The target is a DNA-binding MarR family transcriptional regulator from Actinomycetes.

Target sequence: MTPVEPAPAPAPSAGTPDPTAVPDPAAVPDITAVPDTTAVPGAAGLTHPRRDLDELLTHAVRFSVVAALSGVLKAEFGAVRDSVEITTPMLSKQVALLEKAGYVEVEKGRVGRRPCTWLSLSTEGSAAYARHVAALRAIAGLDH

Starting binder: SAEIRIVKEYIAILNAAIRYVSGGNKSGKFIPNGGVTLESRERDLKEIRDELKRLLRRLEAAQ

In silico complex, binder last:
């Protein structure tokens, strides 16, 4: 009788978010989690259209994941991880947040006989990315 | 000012994303969606980042 399977897959019970190696200057914390009602006096709407920015995508890793998936049918989890240069636990956490928001879809499959996980943007995720990028363009172009 | 800080943060986010998208040239693991998509996405992000950099310069000069 062979013991079934090793990997309990507890994965990162090492704590909620352990993503140790945040790729970089994303160390800008609060602003990503902060409500986007920042100051600019809405009275004028002549400031920046910050209200159209997606809070989930105002985060270096999540934005990078969505940007990497934008324009492709799907990508393997490892390809996305290597593309955004982060650890597997960190990507897993960010993908879970994106999946919970309905932006990313996760599909289990195989490449040959090796199991793999495919990631793709949902229709909602593609629309959210497009809106977020449009908001960034508006911010960038408001002074021209 | 608060606007300068926010614009700097968006530039940093875009720089990270540009680096990651350009590093995804290991195409066999990305299923393309038609024509050239990774490069056009990278170019689009760079365009926005460069425009934000110009905005930042104007904000700093007026500061």
């Amino acid at each position: 009788m062979t013991p079934v399977e090793p990997a309990p897959a507890p994965a990162p019970s090492a704590g909620t978010p352990d993503p140790t190696a945040v790729p970089d200057p994303a160390a800008v914390p609060d602003i990503t989690a902060v409500p986007d009602t920042t100051a600019v006096p809405g009275a004028a709407g002549l400031t920046h259209p910050r209200r159209d920015l997606d809070e989930l995508l105002t985060h270096a890793v999540r934005f990078s994941v969505v940007a990497a998936l934008s324009g492709v049918l799907k990508a393997e989890f490892g390809a996305v991880r290597d593309s955004v240069e982060i650890t597997t636990p960190m990507l897993s956490k960010q993908v879970a947040l994106l999946e919970k928001a309905g932006y990313v879809e996760v599909e289990k499959g195989r490449v040959g006989r090796r199991p793999c996980t495919w990631l793709s943007l949902s229709t909602e995720g593609s629309a959210a990315y497009a809106r977020h990028v449009a908001a960034l363009r508006a911010i960038a172009g408001l002074d021209h | 000012s608060a606007e300068i800080r926010i614009v700097k943060e968006y530039i940093a986010i875009l720089n990270a994303a540009i680096r990651y998208v350009s590093g995804g040239n290991k195409s066999g693991k990305f299923i393309p969606n038609g024509g050239v998509t990774l490069e056009s996405r990278e170019r689009d992000l760079k365009e926005i980042r460069d425009e934000l950099k110009r905005l930042l310069r104007r904000l700093e000069a007026a500061q």

All structures and binding outcomes here are computed predictions, and none comes from an assay.

## Mutant 1: R41→H

R41→H, in the binder's second helix, decreases predicted affinity relative to the starting design, which remains the baseline. The arginine lies against target S70 and hydrogen-bonds to its backbone. Histidine bonds to the backbone of target A67 instead, and binder I13 and L45 lose touch with target T58 and F63, respectively. A rigid ring may fit here less easily than a flexible chain.

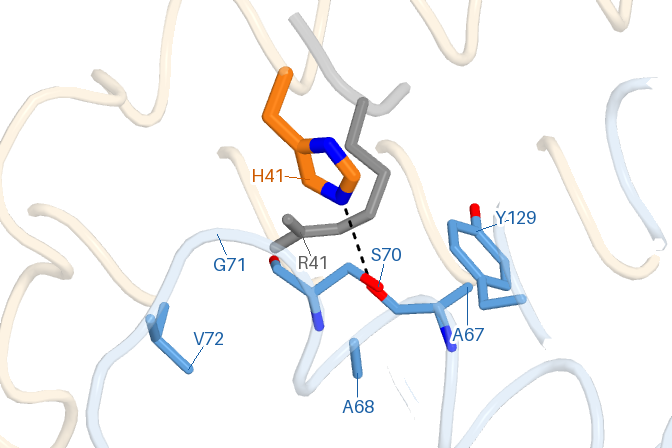
R41→H near target A67, S70 and Y129, with the old side chain in gray, the new one in orange and target residues in blue. Each close-up shows one of several predicted models, with close polar atoms joined by dashes; the text follows the consensus of the predictions, so the two can differ.

## Mutant 2: N33→R

Predicted affinity holds about level with N33→R, in the binder's loop, and the mutation is not kept. Both side chains touch target V72. Arginine adds a hydrogen bond to that residue's backbone, with no evident benefit.

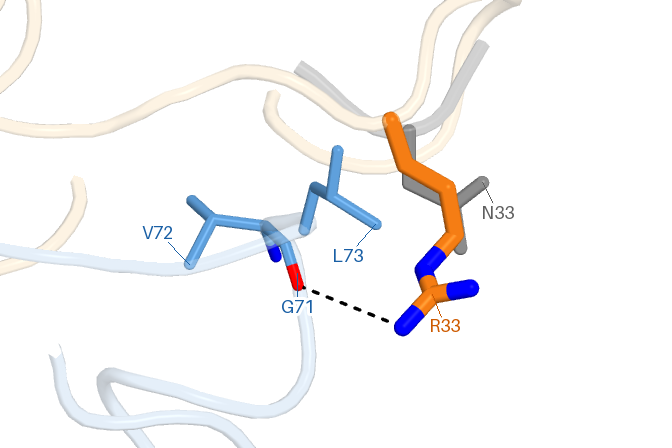
N33→R beside target G71, V72 and L73.

## Mutant 3: L14→F

With L14→F, in the binder's first helix, predicted affinity decreases sharply. Leucine rests against target F63, whereas the mutant cannot be placed on the target with confidence. There may be too little room for the larger ring, but no reliable contacts are available to check this. Leucine stays.

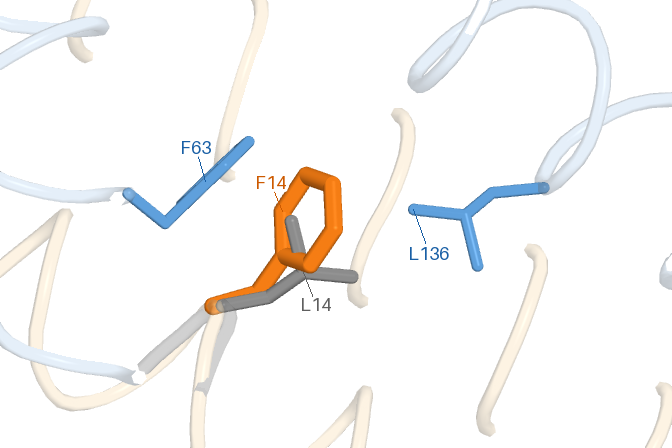
L14→F with target F63 and L136.

## Mutant 4: G23→R

G23→R, toward the end of the first helix, brings a large increase in predicted affinity and becomes the baseline. Glycine has no lasting contact with the target. Arginine lies along target S83 and E85, hydrogen-bonds to the backbone of D82 and forms a salt bridge with E85.

The binder also shifts. Its R19 pairs with target E85 and its N33 gains a backbone hydrogen bond with target G71, while binder F30 and I31 give up some contacts. Bringing positive charge to this acidic patch probably outweighs those losses.

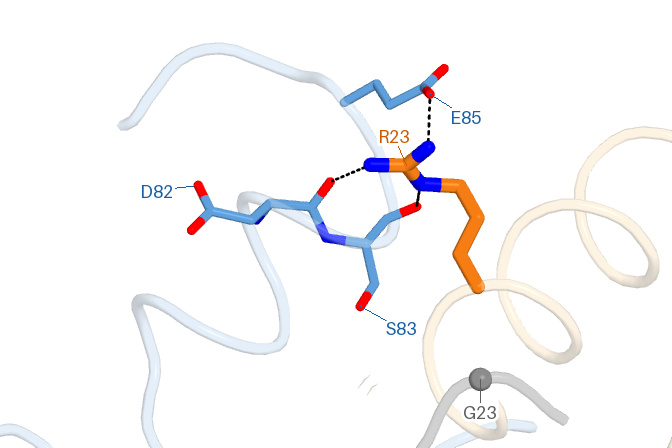
G23→R with target D82, S83 and E85.

## Mutant 5: A16→Y

Predicted affinity decreases with A16→Y in the first helix, so alanine is retained. Alanine only grazes target A60 and S64. Tyrosine contacts both, along with target V28 and V61, and hydrogen-bonds to the backbone of V84. The binder moves, however, and its N33 loses the bond to target G71. Accommodating the ring may cost more than the added contacts return.

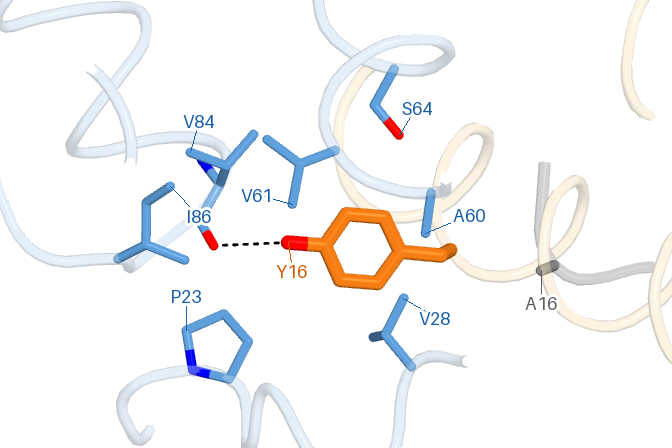
A16→Y among target V28, A60, V61, S64 and V84.

## Mutant 6: I6→V

I6→V, early in the first helix, leaves predicted affinity about the same, and the baseline stands. Isoleucine touches target V40 in the baseline, while valine meets target R50 in a shifted pose. The exchange of partners suggests that neither contact is decisive.

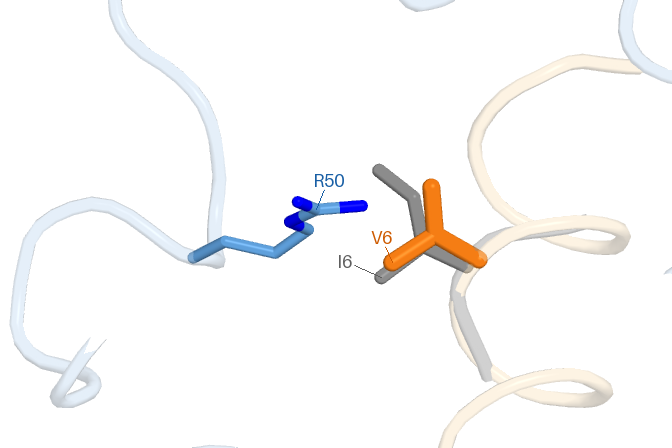
I6→V near target R50, with the old binder superimposed on the new pose.

## Mutant 7: Y10→G

The first-helix mutation Y10→G decreases predicted affinity and is dropped. Tyrosine sits among target V40, L53, T58 and L136, and glycine holds none of these contacts. The pose changes too, drawing binder R23 off target S83. Uncovering a mostly hydrophobic patch is a likely cost, and glycine may also destabilize the helix.

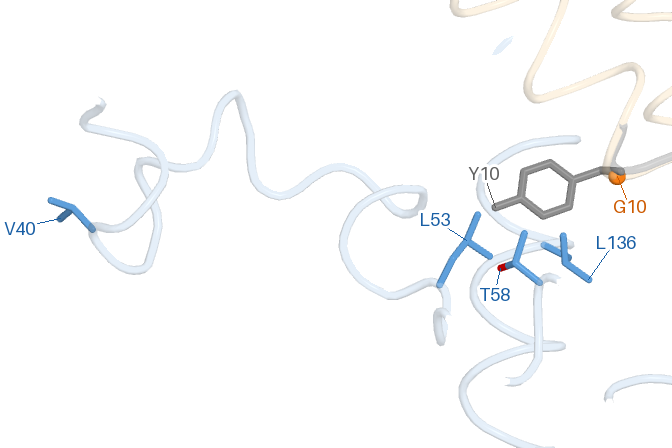
Y10→G with target V40, L53, T58 and L136.

## Mutant 8: R41→V

Predicted affinity increases with R41→V, which joins G23→R in the baseline. Valine gives up arginine's contacts with target S70 and settles against A67. As the binder shifts, its F30 regains target V72, and its I31 recovers contact with target L73 and a backbone hydrogen bond with K74. Binder N33 loses its bond to target G71. A compact nonpolar side chain seems to suit the small alanine better than arginine or histidine does, and may help the loop seat itself.

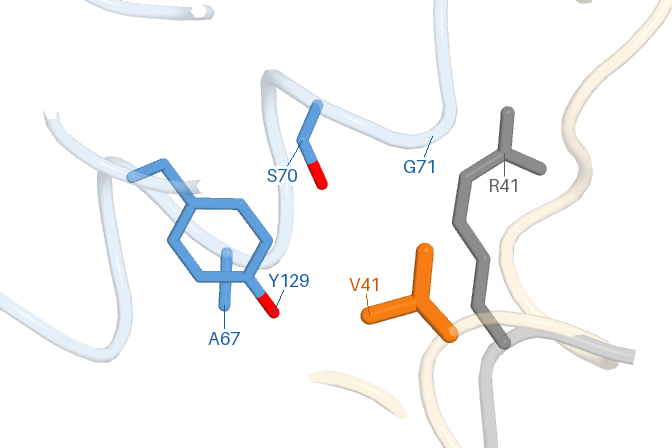
R41→V near target A67, S70, G71 and Y129.

## Mutant 9: A16→M

A16→M makes no appreciable difference to predicted affinity and is not carried forward. Methionine rests on target A60, which alanine only brushes, and binder I6 picks up target R50. The flexible chain appears easier to accommodate than tyrosine, but offers no advantage over alanine.

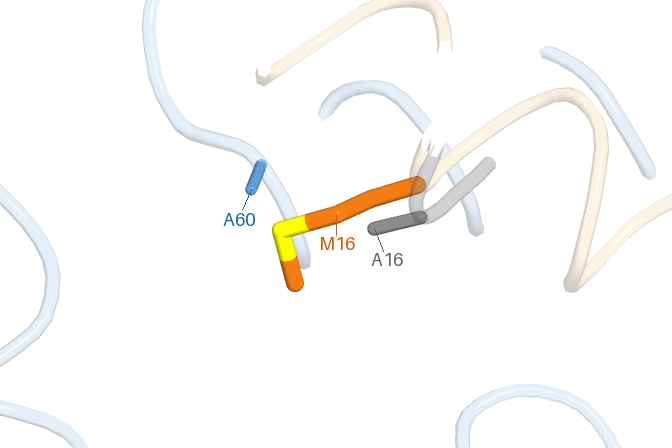
A16→M beside target A60.

## Mutant 10: I48→Q

A steep decrease in predicted affinity follows I48→Q in the second helix, and isoleucine stays. It lies against target L136 and R137, whereas glutamine touches V133 instead. Binder V21 and L38 also lose target A67 and G71, respectively, though other contacts form. A polar amide is probably a poor cover for a leucine and the aliphatic stem of an arginine.

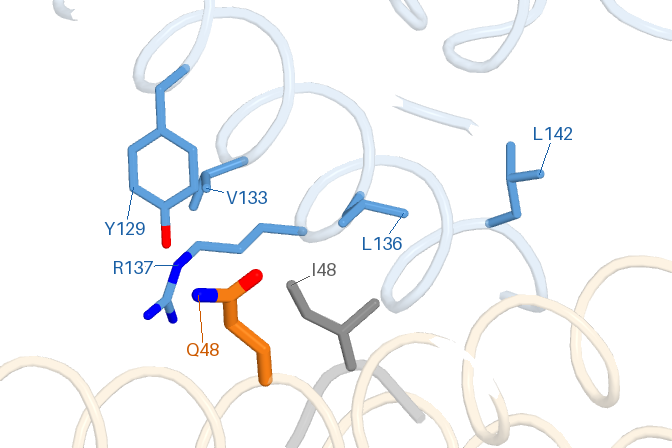
I48→Q with target V133, L136 and R137.

## Mutant 11: A17→H

A17→H, in the first helix, greatly decreases predicted affinity and is discarded. Alanine fits against target F63 and S64. Histidine contacts target T58 and F63 and hydrogen-bonds to H132 and the backbone of L57. The binder is displaced, with its I13 leaving target A60 and F63 and its Y10 leaving target L136. The site seems too tight for a ring, despite the new hydrogen bonds.

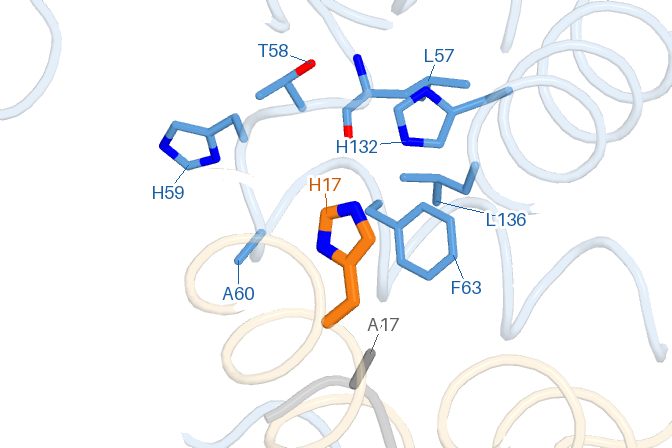
A17→H among target L57, T58, F63 and H132.

## Mutant 12: I31→Y

Predicted affinity is essentially unchanged by the loop mutation I31→Y, so the baseline keeps isoleucine. Either residue makes backbone hydrogen bonds with target L73 and K74 and touches K74 and W118. Tyrosine trades packing against target L73 for a hydrogen bond to E76, which binder K29 now also engages. The shared backbone pairing may matter more than the choice of side chain.

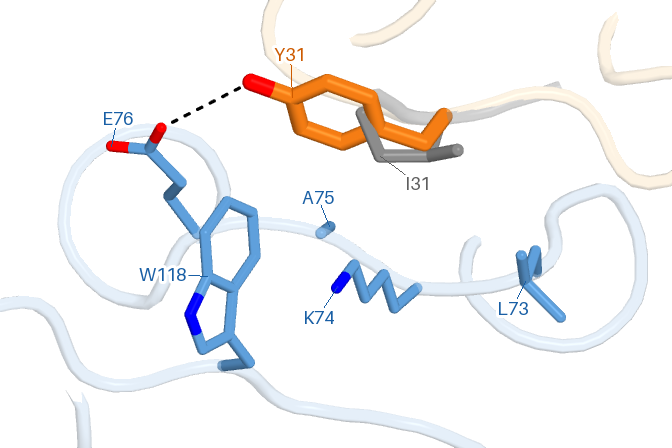
I31→Y with target L73, K74, E76 and W118.

## Mutant 13: A16→N

With A16→N, predicted affinity decreases, and alanine stays again. Both residues only skim target A60 and S64, so the contacts do not explain the result. Asparagine's lower helix propensity than alanine or methionine is one possible cause.

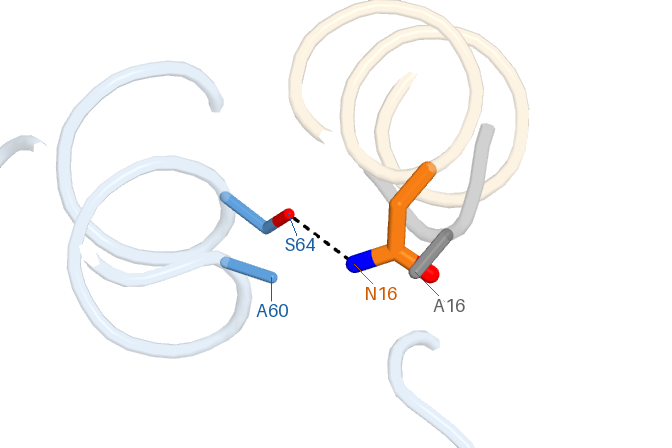
A16→N near target A60 and S64.

## Mutant 14: Y10→W

Y10→W roughly matches the baseline in predicted affinity and is not adopted. Tryptophan preserves tyrosine's contacts with target T58 and L136 and exchanges L53 for H132. Together with the glycine mutant, this suggests that the patch benefits from a large side chain and accepts either aromatic.

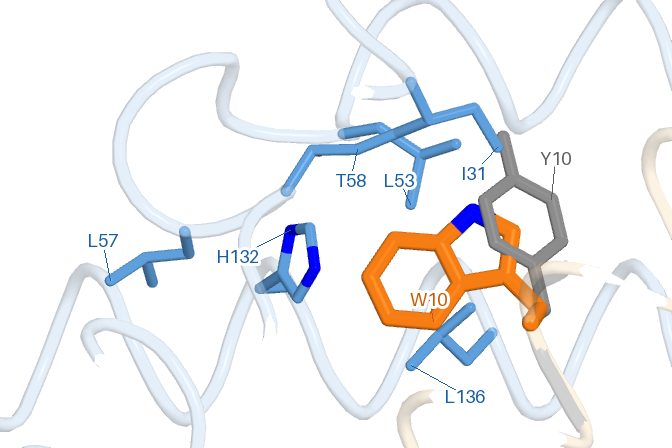
Y10→W with target L53, T58, H132 and L136, the old binder overlaid on the new pose.

## Mutant 15: A17→Y

Predicted affinity decreases steeply with A17→Y, which is set aside. Tyrosine loses alanine's contact with target S64, spreads across T58, A60, F63 and L136, and bonds to H132 and the L57 backbone. The binder moves, pulling its I13 off target T58 and A60 and its Y10 off target L136. As with histidine, bulk appears to push the first helix out of its seat.

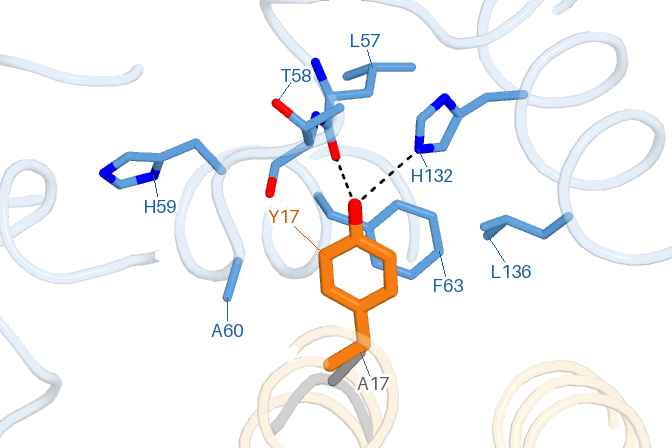
A17→Y among target L57, T58, A60, F63, H132 and L136, the old binder overlaid on the new pose.

## Mutant 16: L38→Y

L38→Y, early in the second helix, causes a large decrease in predicted affinity, and leucine is retained. Both residues contact target A68, G71 and V72, and tyrosine adds a hydrogen bond to the A68 backbone. These contacts do not account for the loss, although the ring could be crowded.

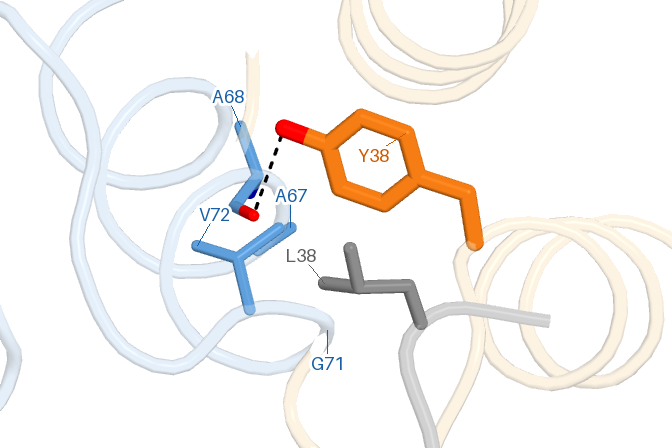
L38→Y beside target A67, A68, G71 and V72.

## Mutant 17: V41→Y

V41→Y sharply decreases predicted affinity, leaving valine in the baseline. Valine sits against target A67, but the tyrosine mutant has no reliable modelled placement. Given the histidine result, rings probably fit this site poorly, whereas arginine can bend and valine needs little room.

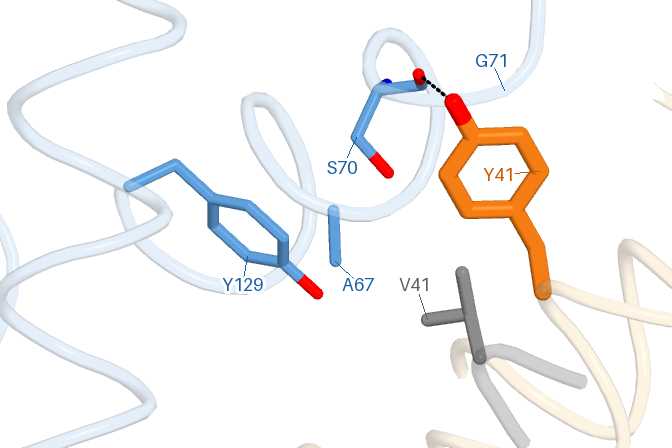
V41→Y near target A67, S70, G71 and Y129.

## Mutant 18: G24→S

Predicted affinity stays about level with G24→S, at the end of the first helix, and the baseline is unchanged. Serine hydrogen-bonds to target S83, which glycine hardly reaches, and the backbone of binder A17 gains a bond to target S64. Such bonds may do little more than replace those made with water.

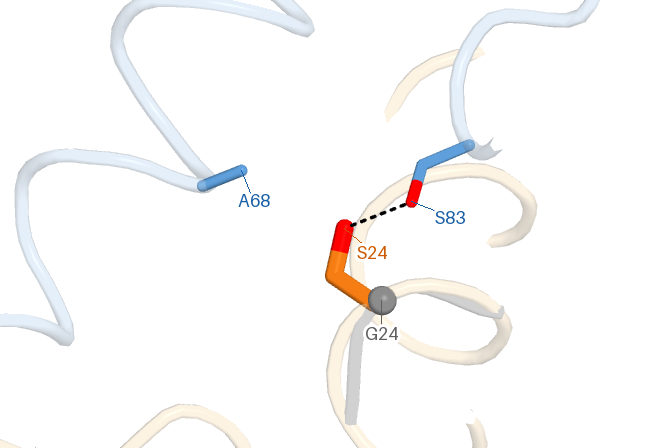
G24→S with target A68 and S83, the old binder superimposed on the new pose.

## Mutant 19: Y20→A

Y20→A, in the first helix, increases predicted affinity and is kept. Tyrosine touches target S64, S83 and V84, and alanine retains only V84. In return, the backbone of binder A17 hydrogen-bonds to target S64, and binder F30 gains contact with target A68. Removing the ring may let the helix and loop fit more snugly. The S64 bond is unlikely to be the whole reason, since it also appears with G24→S.

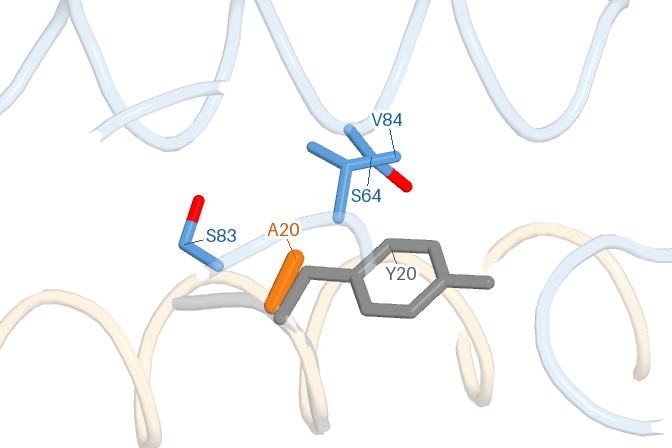
Y20→A with target S64, S83 and V84, the old binder overlaid on the new pose.

## The best-ranked design

The best design of the series carries Y20→A, G23→R and R41→V. Its predicted affinity is far higher than that of the starting binder, and its interface is modelled with confidence.

Final binder: SAEIRIVKEYIAILNAAIRAVSRGNKSGKFIPNGGVTLESVERDLKEIRDELKRLLRRLEAAQ

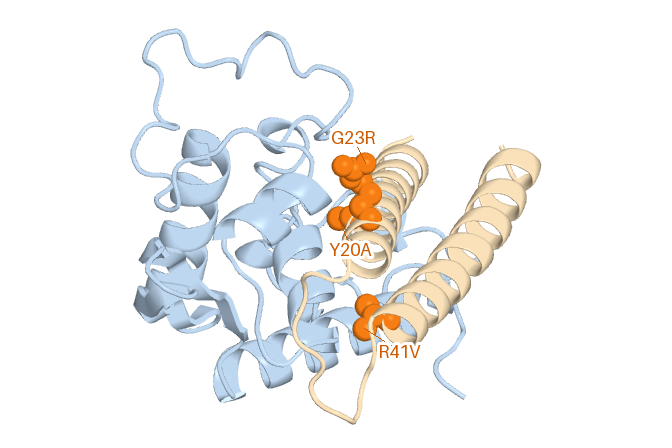
The whole final complex, with the target in pale blue, the binder in pale orange and the side chains that differ from the start as orange spheres.

## What the predictions favor

The predictions favor a largely hydrophobic binder face with closely matched side-chain sizes. On the first helix, Y10 covers target L53 and L136, while binder I13, L14 and A17 gather around target F63. Tyrosine or tryptophan serves at position 10, leucine is preferred to phenylalanine at 14, and alanine does best among the residues tried at 17 and 20. On the second helix, aliphatic side chains are favored: L38 against target A68, G71 and V72, binder V41 against target A67, and binder I48 against target L136 and R137.

Polar contacts flank this face. Arginine at binder position 23, reaching target D82 and E85, gives the largest increase in predicted affinity of any single mutation. In the loop, F30 covers a mostly nonpolar target surface, and position 31 pairs its backbone with target L73 and K74 whether it is isoleucine or tyrosine. Binder D44 and E47 form salt bridges with target R137, although their contributions, like those of binder I13 and F30, are untested.

The predictions argue against rings at binder positions 14, 17, 38 and 41, glycine at 10, glutamine at 48, and tyrosine or asparagine at 16. An added hydrogen bond alone is a poor reason to keep a mutation, especially when the side chain that makes it displaces existing hydrophobic contacts.